# Editing a minibinder against Salmonella EutR

The target is the AraC/XylS-type helix-turn-helix domain of EutR, a transcriptional activator from Salmonella typhimurium.

Target sequence: SRAREYVLENMSEPLTVLDLCNQLHVSRRTLQNAFHAILGIGPNAWLKRIRLNAVRRELISPWSQSATVKDAAMQWGFWHLGQFATDYQQLFAEKPSLTLHQ

Starting binder sequence: DDDDDDFDEDKKLLKAFRNRFDELLLNGDGKKAEKFIKEVLEYAKKGSPKFKKYVKIVVYIFRLFAKLLR

Predicted starting complex, target first:
């Protein structure tokens, strides 16, 4: 549902670009410029990499709370699973199902 | 042209920062992350006020997410 999707996007990883701007007292433009200058990618792209890493850590854990790739991805705010799998494979050079079934 | 010379040195350093940043994010070692942050901040003291401001912004955010990825 909409409420569940909002919670998964915000509560498991509650910091958004807006939250970061508010905490740092900087504009969205300044945050974007800083990330591009220092990291070579924008803050949204960086946050996605953080969430992908969180999913991977859950998938490799022998005590994983998630039974499926879908559950782990949704917990970290990925509800479009096709795009998630593409982004995951681009970052980690393996499919998330392979990571889970190791 | 002067910008190109300055950017060449900064580009090599920034590439090293980005590669190290990615490695630390993937491995999640808090001691190595804090050591890296101190090195980046020390280098930034020699940079322009704009560079120092941007480095401080990125470091602040990196520390927040290092806590989340333990």
């Amino acid at each position: 549902s909409r409420a569940r999707e909002y919670v998964l996007e915000n509560m498991s990883e509650p910091l958004t670009v807006l939250d970061l701007c508010n905490q740092l007292h900087v504009s969205r433009r300044t945050l974007q410029n800083a990330f591009h200058a220092i990291l070579g990618i924008g803050p949204n792209a960086w946050l996605k990499r953080i969430r992908l890493n969180a999913v991977r850590r859950e998938l490799i854990s022998p005590w994983s709370q998630s039974a499926t790739v879908k559950d782990a991805a949704m917990q970290w705010g990925f509800w479009h699973l096709g795009q998630f799998a593409t982004d995951y494979q681009q970052l980690f050079a393996e499919k998330p199902s392979l990571t889970l079934h190791q | 042209d002067d910008d190109d010379d300055d950017f060449d040195e900064d580009k090599k350093l920034l590439k090293a920062f980005r590669n190290r940043f990615d490695e630390l994010l993937l491995n999640g070692d808090g001691k190595k992350a804090e050591k890296f942050i101190k090195e980046v901040l020390e280098y930034a003291k020699k940079g322009s006020p704009k560079f120092k401001k941007y480095v401080k912004i990125v470091v602040y955010i990196f520390r927040l997410f290092a806590k989340l990825l333990r």

All structures and binding effects here are computed, and none has been checked by experiment.

## Design 1: L25W/I57V/V58D

Binder Leu25 grazes target Ile50 and Asn53, Ile57 meets target Ala34, and Val58 rests against target Phe35, Ile38 and Leu39. Replacing all three is strongly disfavored by the calculation, so the start remains the running best. No reliable binding arrangement emerges. Burying aspartate among nonpolar residues is a plausible cause, though the edits cannot be separated.

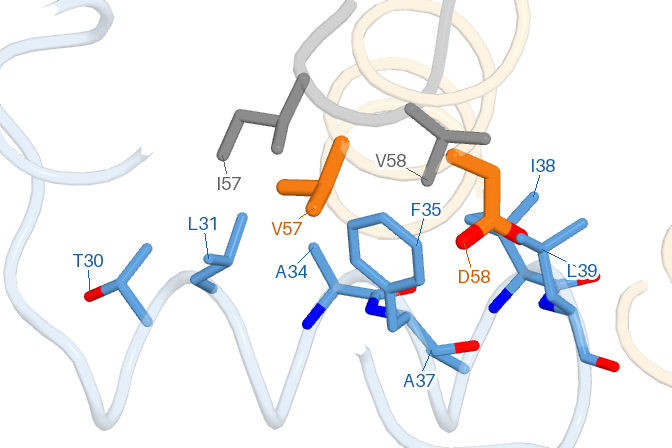
I57V and V58D overlaid on the earlier pose near target Ala34, Phe35, Ile38 and Leu39, with old side chains gray, new ones orange and target residues blue. The close-ups each come from a single predicted structure, whose polar contacts are dashed; the description keeps to bonds found in a majority of the models.

## Design 2: F21N

Binder Phe21 lies against target Leu39. Substituting asparagine is computed to be roughly neutral and is not kept. Asn21 finds no lasting partner, but new backbone hydrogen bonds from binder Gly28 and Arg70 to target Arg57 may compensate.

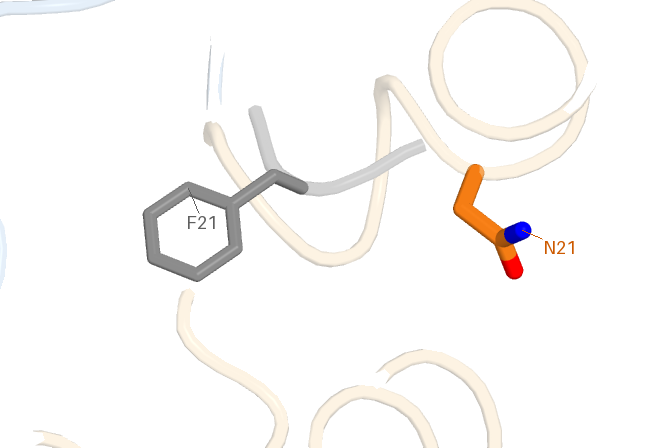
F21N, with the old binder overlaid on the new pose and no target residue near enough to draw.

## Design 3: V58I/I61V/F62L/L64I

Binder Val58 contacts target Phe35, Ile38 and Leu39, while Ile61 contacts target Leu20, Leu24, Phe35 and Trp46. Binder Phe62 and Leu64 only brush target Trp46 and Gln23, respectively. The combination is predicted to stabilize the complex and becomes the running best.

Ile58 additionally reaches target Ala34, Val61 gives up Leu24, Leu62 still brushes Trp46, and Ile64 lightly meets Leu15 and Leu20. This helix may now fit the nonpolar surface more closely, but no single edit can be credited.

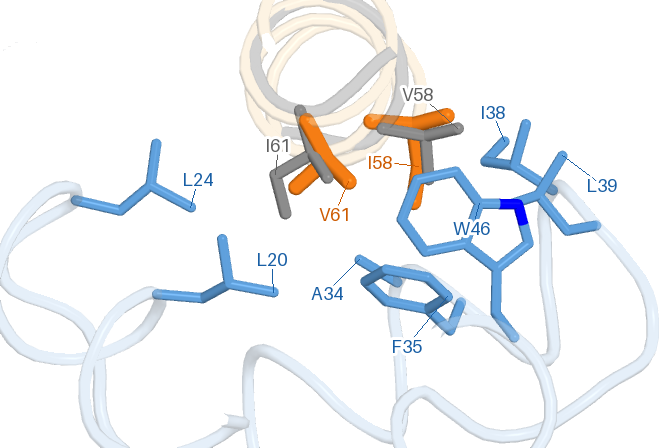
I61V and V58I near target Leu20, Ala34, Phe35 and Trp46.

## Design 4: F51Y

Binder Phe51 leans on target Ile38. Tyrosine here is predicted to impair binding and is dropped. Tyr51 keeps the contact, so the contacts offer no explanation, although its hydroxyl could be costly in nonpolar surroundings.

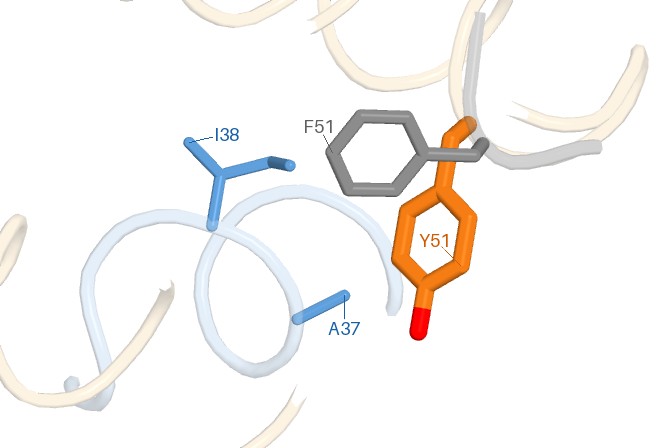
F51Y beside target Ala37 and Ile38.

## Design 5: R18G

Binder Arg18 hydrogen-bonds to the backbone of target His36, Ala37 and Ile38 and lies along Ile38, Leu39 and Gly40. The change to glycine is computed to be unfavorable and is discarded. Gly18 holds no contact, and binder Leu69 loses target Arg57. Arginine probably anchors the binder through exposed carbonyls at the end of the target helix, and glycine may also weaken the binder's own helix.

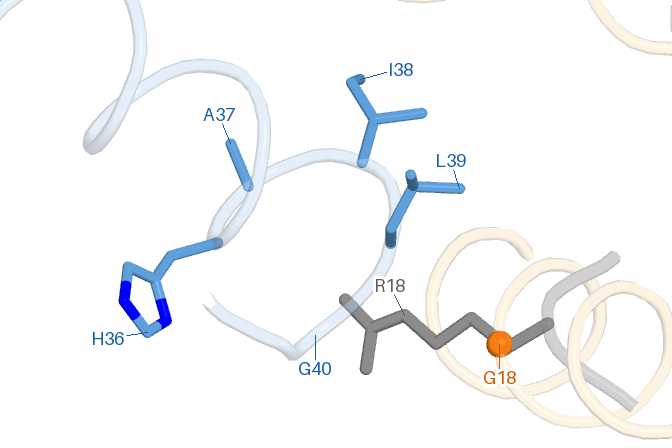
R18G beside target residues His36 through Gly40.

## Design 6: F65R

Binder Phe65 sits against target Trp46 and Ile50. Arginine in its place is predicted to destabilize the complex, leaving the running best unchanged. Arg65 makes no persistent contact, and the binder moves, costing Arg18 its hydrogen bond to target Ala37. This hydrophobic patch likely suits a ring better than a charge.

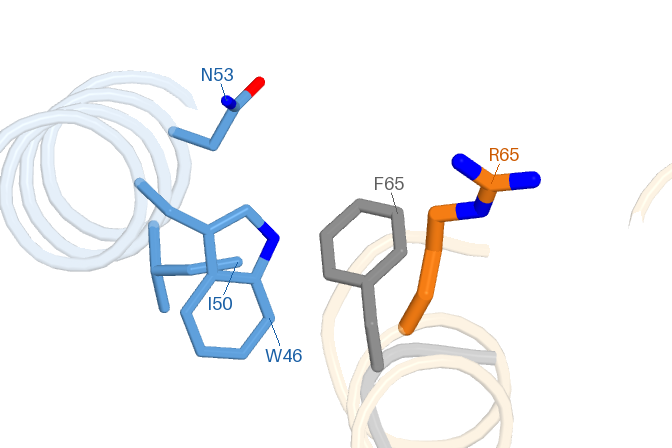
F65R near target Trp46, Ile50 and Asn53.

## Design 7: R18I

Isoleucine replaces binder Arg18, which bonds to the backbone of target His36 through Ile38. The calculation strongly disfavors the edit, and arginine stays. Ile18 touches only target Leu39, and the binder settles in a different position. Together with R18G, this suggests that the site needs arginine's reach and hydrogen-bond donors.

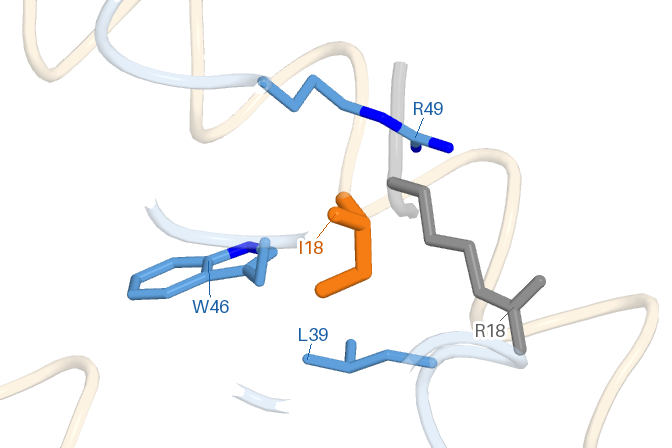
R18I near target Leu39, Trp46 and Arg49, with the old binder overlaid on the new pose.

## Design 8: F21N

In the running best, which carries the edits of design 3, binder Phe21 contacts target Trp46. Asparagine is now predicted to improve binding and is adopted. Asn21 nestles against target Leu39. The contacts do not explain the gain, but the contrast with design 2 suggests that an edit's effect depends on its neighbors.

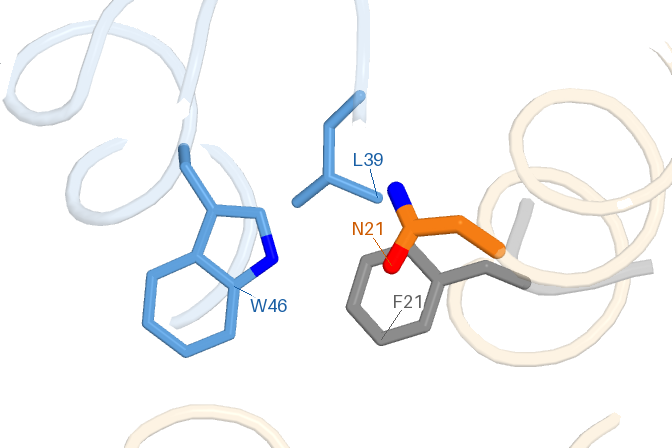
F21N near target Leu39 and Trp46.

## Design 9: I58Y

Binder Ile58 touches target Ala34, Phe35, Ile38 and Leu39. Tyrosine is disfavored by the calculation and is not retained. Tyr58 keeps only Ile38 and Leu39, and its ring may be too bulky to sit comfortably here.

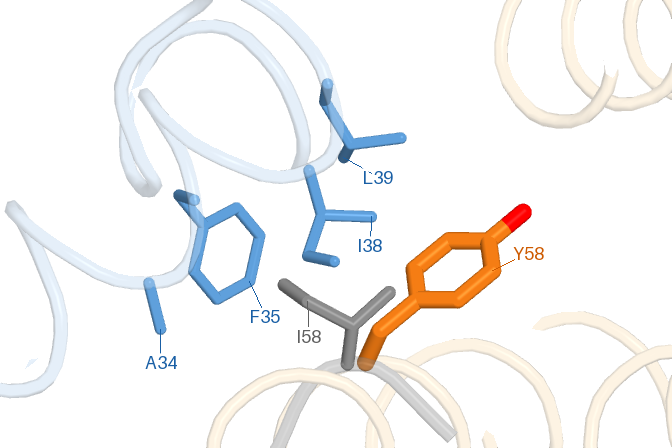
I58Y near target Ala34, Phe35, Ile38 and Leu39.

## Design 10: L26I/N27S/I58S

Binder Leu26 contacts target Phe92, Asn27 has no regular partner, and Ile58 spans target Ala34, Phe35, Ile38 and Leu39. Together these edits are computed to be favorable, giving a new running best.

Ile26 skims target Leu91 and Phe92, Ser27 skims Asn53, and Ser58 retains Ile38 and Leu39. Binder Asn21 gains a hydrogen bond to the backbone of target Leu39, binder Leu62 reaches the same residue, and binder Arg70 bonds through its backbone to target Arg57. Serine may let its neighbors approach Leu39, though its contribution is not isolated.

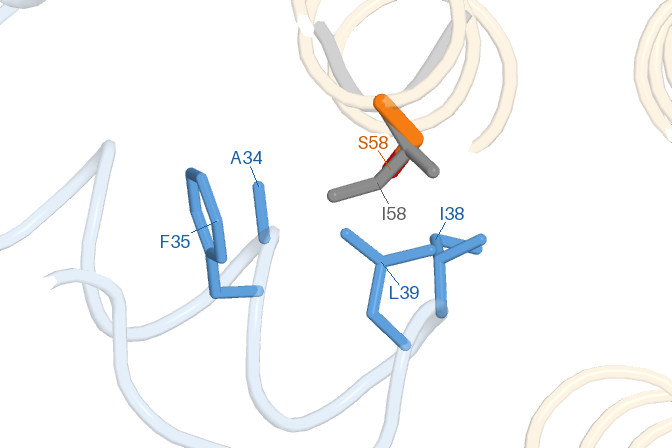
I58S near target Ala34, Phe35, Ile38 and Leu39.

## Design 11: L68E

Binder Leu68 covers target Ile50 and Ala54. Glutamate is predicted to impair binding severely, so leucine remains. Glu68 merely grazes target Met11, and binder Arg70 loses its bond to target Arg57. Removing a hydrophobic contact probably loosens this end of the helix.

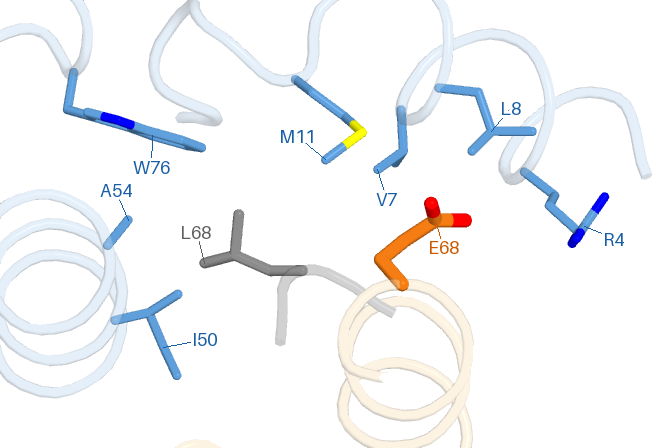
L68E near target Met11, Ile50, Ala54 and Trp76.

## Design 12: I57V/I64K/F65V

Binder Ile57 contacts target Leu24 and Ala34, Ile64 brushes target Leu20, and Phe65 meets target Trp46, Ile50 and Asn53. The set is computed to be highly unfavorable and is rejected. The model yields no dependable complex. Shrinking two hydrophobic side chains while adding a charge could undermine the binding face, but the blame cannot be apportioned.

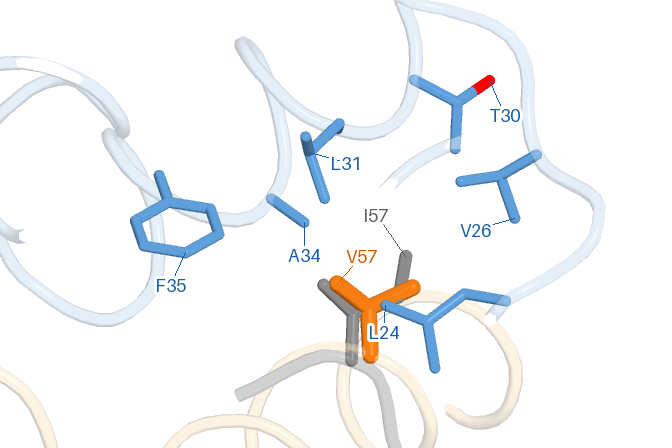
I57V near target Leu24, Leu31, Ala34 and Phe35.

## Design 13: N21D

Binder Asn21 touches target Leu39 and hydrogen-bonds to its backbone. Aspartate is predicted to destabilize the complex greatly, and the running best stands. Asp21 disengages, and binder Ser58 also loses Leu39. Despite its similar shape, charged aspartate cannot donate a side-chain hydrogen bond to a carbonyl and is costly to bury, which likely explains the loss.

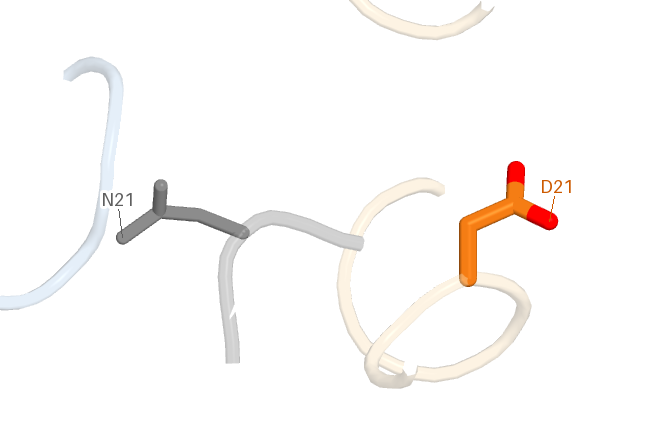
N21D, with the old binder overlaid on the new pose and no target residue within drawing range.

## Design 14: S58N

Binder Ser58 adjoins target Ile38 and Leu39. The calculation disfavors asparagine, so serine is kept. Asn58 preserves both contacts and adds a hydrogen bond to the backbone of target Ala34. However, binder Asn21 loses its bond to target Leu39, and binder Leu62 loses contact there too. The new bond apparently fails to repay these losses.

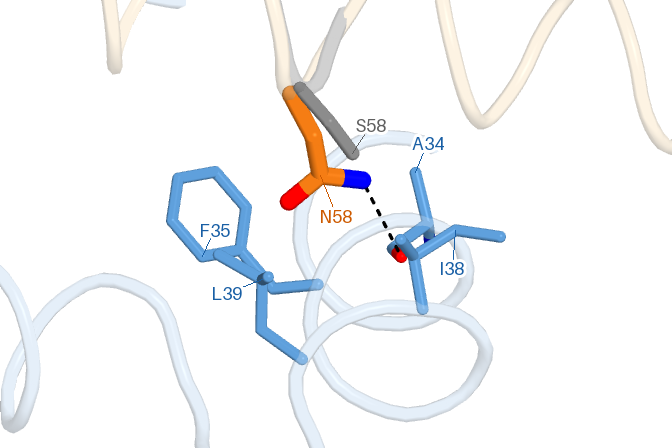
S58N near target Ala34, Phe35, Ile38 and Leu39.

## Design 15: N21D/L25P/V55T/S58V

Binder Asn21 bonds to target Leu39, and Leu25 contacts target Trp46 and Arg49 while its backbone bonds to Asn53. Binder Val55 grazes target Ile38, and Ser58 meets Ile38 and Leu39. The combination is predicted to impair binding sharply and is set aside.

Asp21 again disengages, and Pro25 touches only target Leu39. Thr55 still grazes Ile38, while Val58 adds Ala34 and Phe35. N21D alone could account for the result, and proline may also distort the binder's first helix.

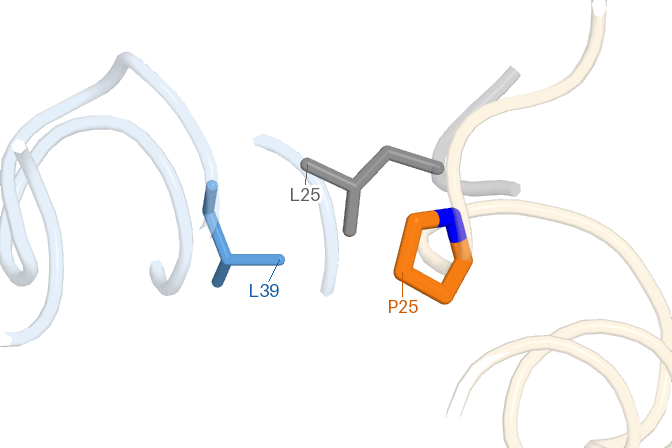
L25P near target Leu39, with the old binder overlaid on the new pose.

## Design 16: V55S

Binder Val55 makes glancing contact with target Ile38. Serine is favored by the calculation and joins the running best. Ser55 touches Ile38 just as lightly, but binder Phe36 now reaches target Leu39. The smaller side chain may let the binder's helices settle closer to the target.

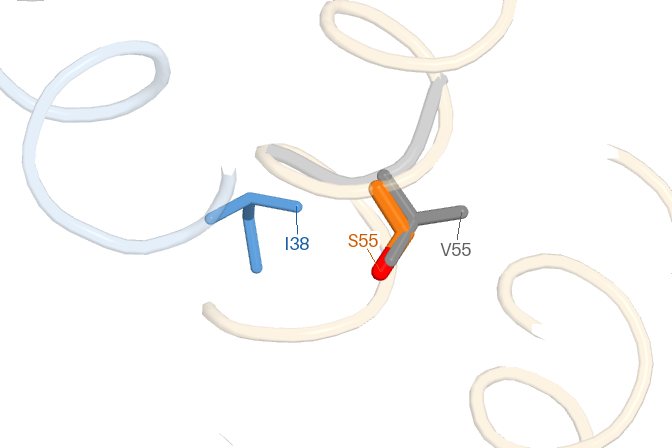
V55S beside target Ile38.

## What the target wants from a binder

Design 16 is the overall best, differing from the start by F21N/L26I/N27S/V55S/V58S/I61V/F62L/L64I. It is predicted to bind much better than the start, with a confidently modeled interface.

Final binder sequence: DDDDDDFDEDKKLLKAFRNRNDELLISGDGKKAEKFIKEVLEYAKKGSPKFKKYSKISVYVLRIFAKLLR

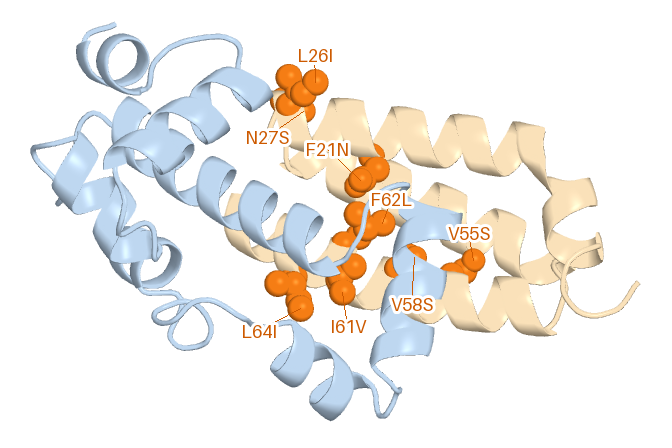
The final complex, with the target pale blue, the binder pale orange and side chains that differ from the start as orange spheres.

The predictions favor hydrophobic side chains along the binder's third helix: Phe51 against target Ile38, Phe65 against target Trp46 and Ile50, and Leu68 against target Ala54. Binder Tyr54, Ile57, Val61 and Leu62 extend this face, though none was tested alone.

Around target His36 through Leu39, the models favor hydrogen-bond donors that reach the backbone, supplied by binder Arg18 and Asn21. Nearby, they favor a small serine at binder position 55 and, as part of a combined change, at 58.

The calculations argue against charge at binder positions 21, 65 and 68, glycine or isoleucine at 18, tyrosine at 51, and tyrosine or asparagine at 58. They also caution against gaining a hydrogen bond at the expense of neighboring contacts with target Leu39.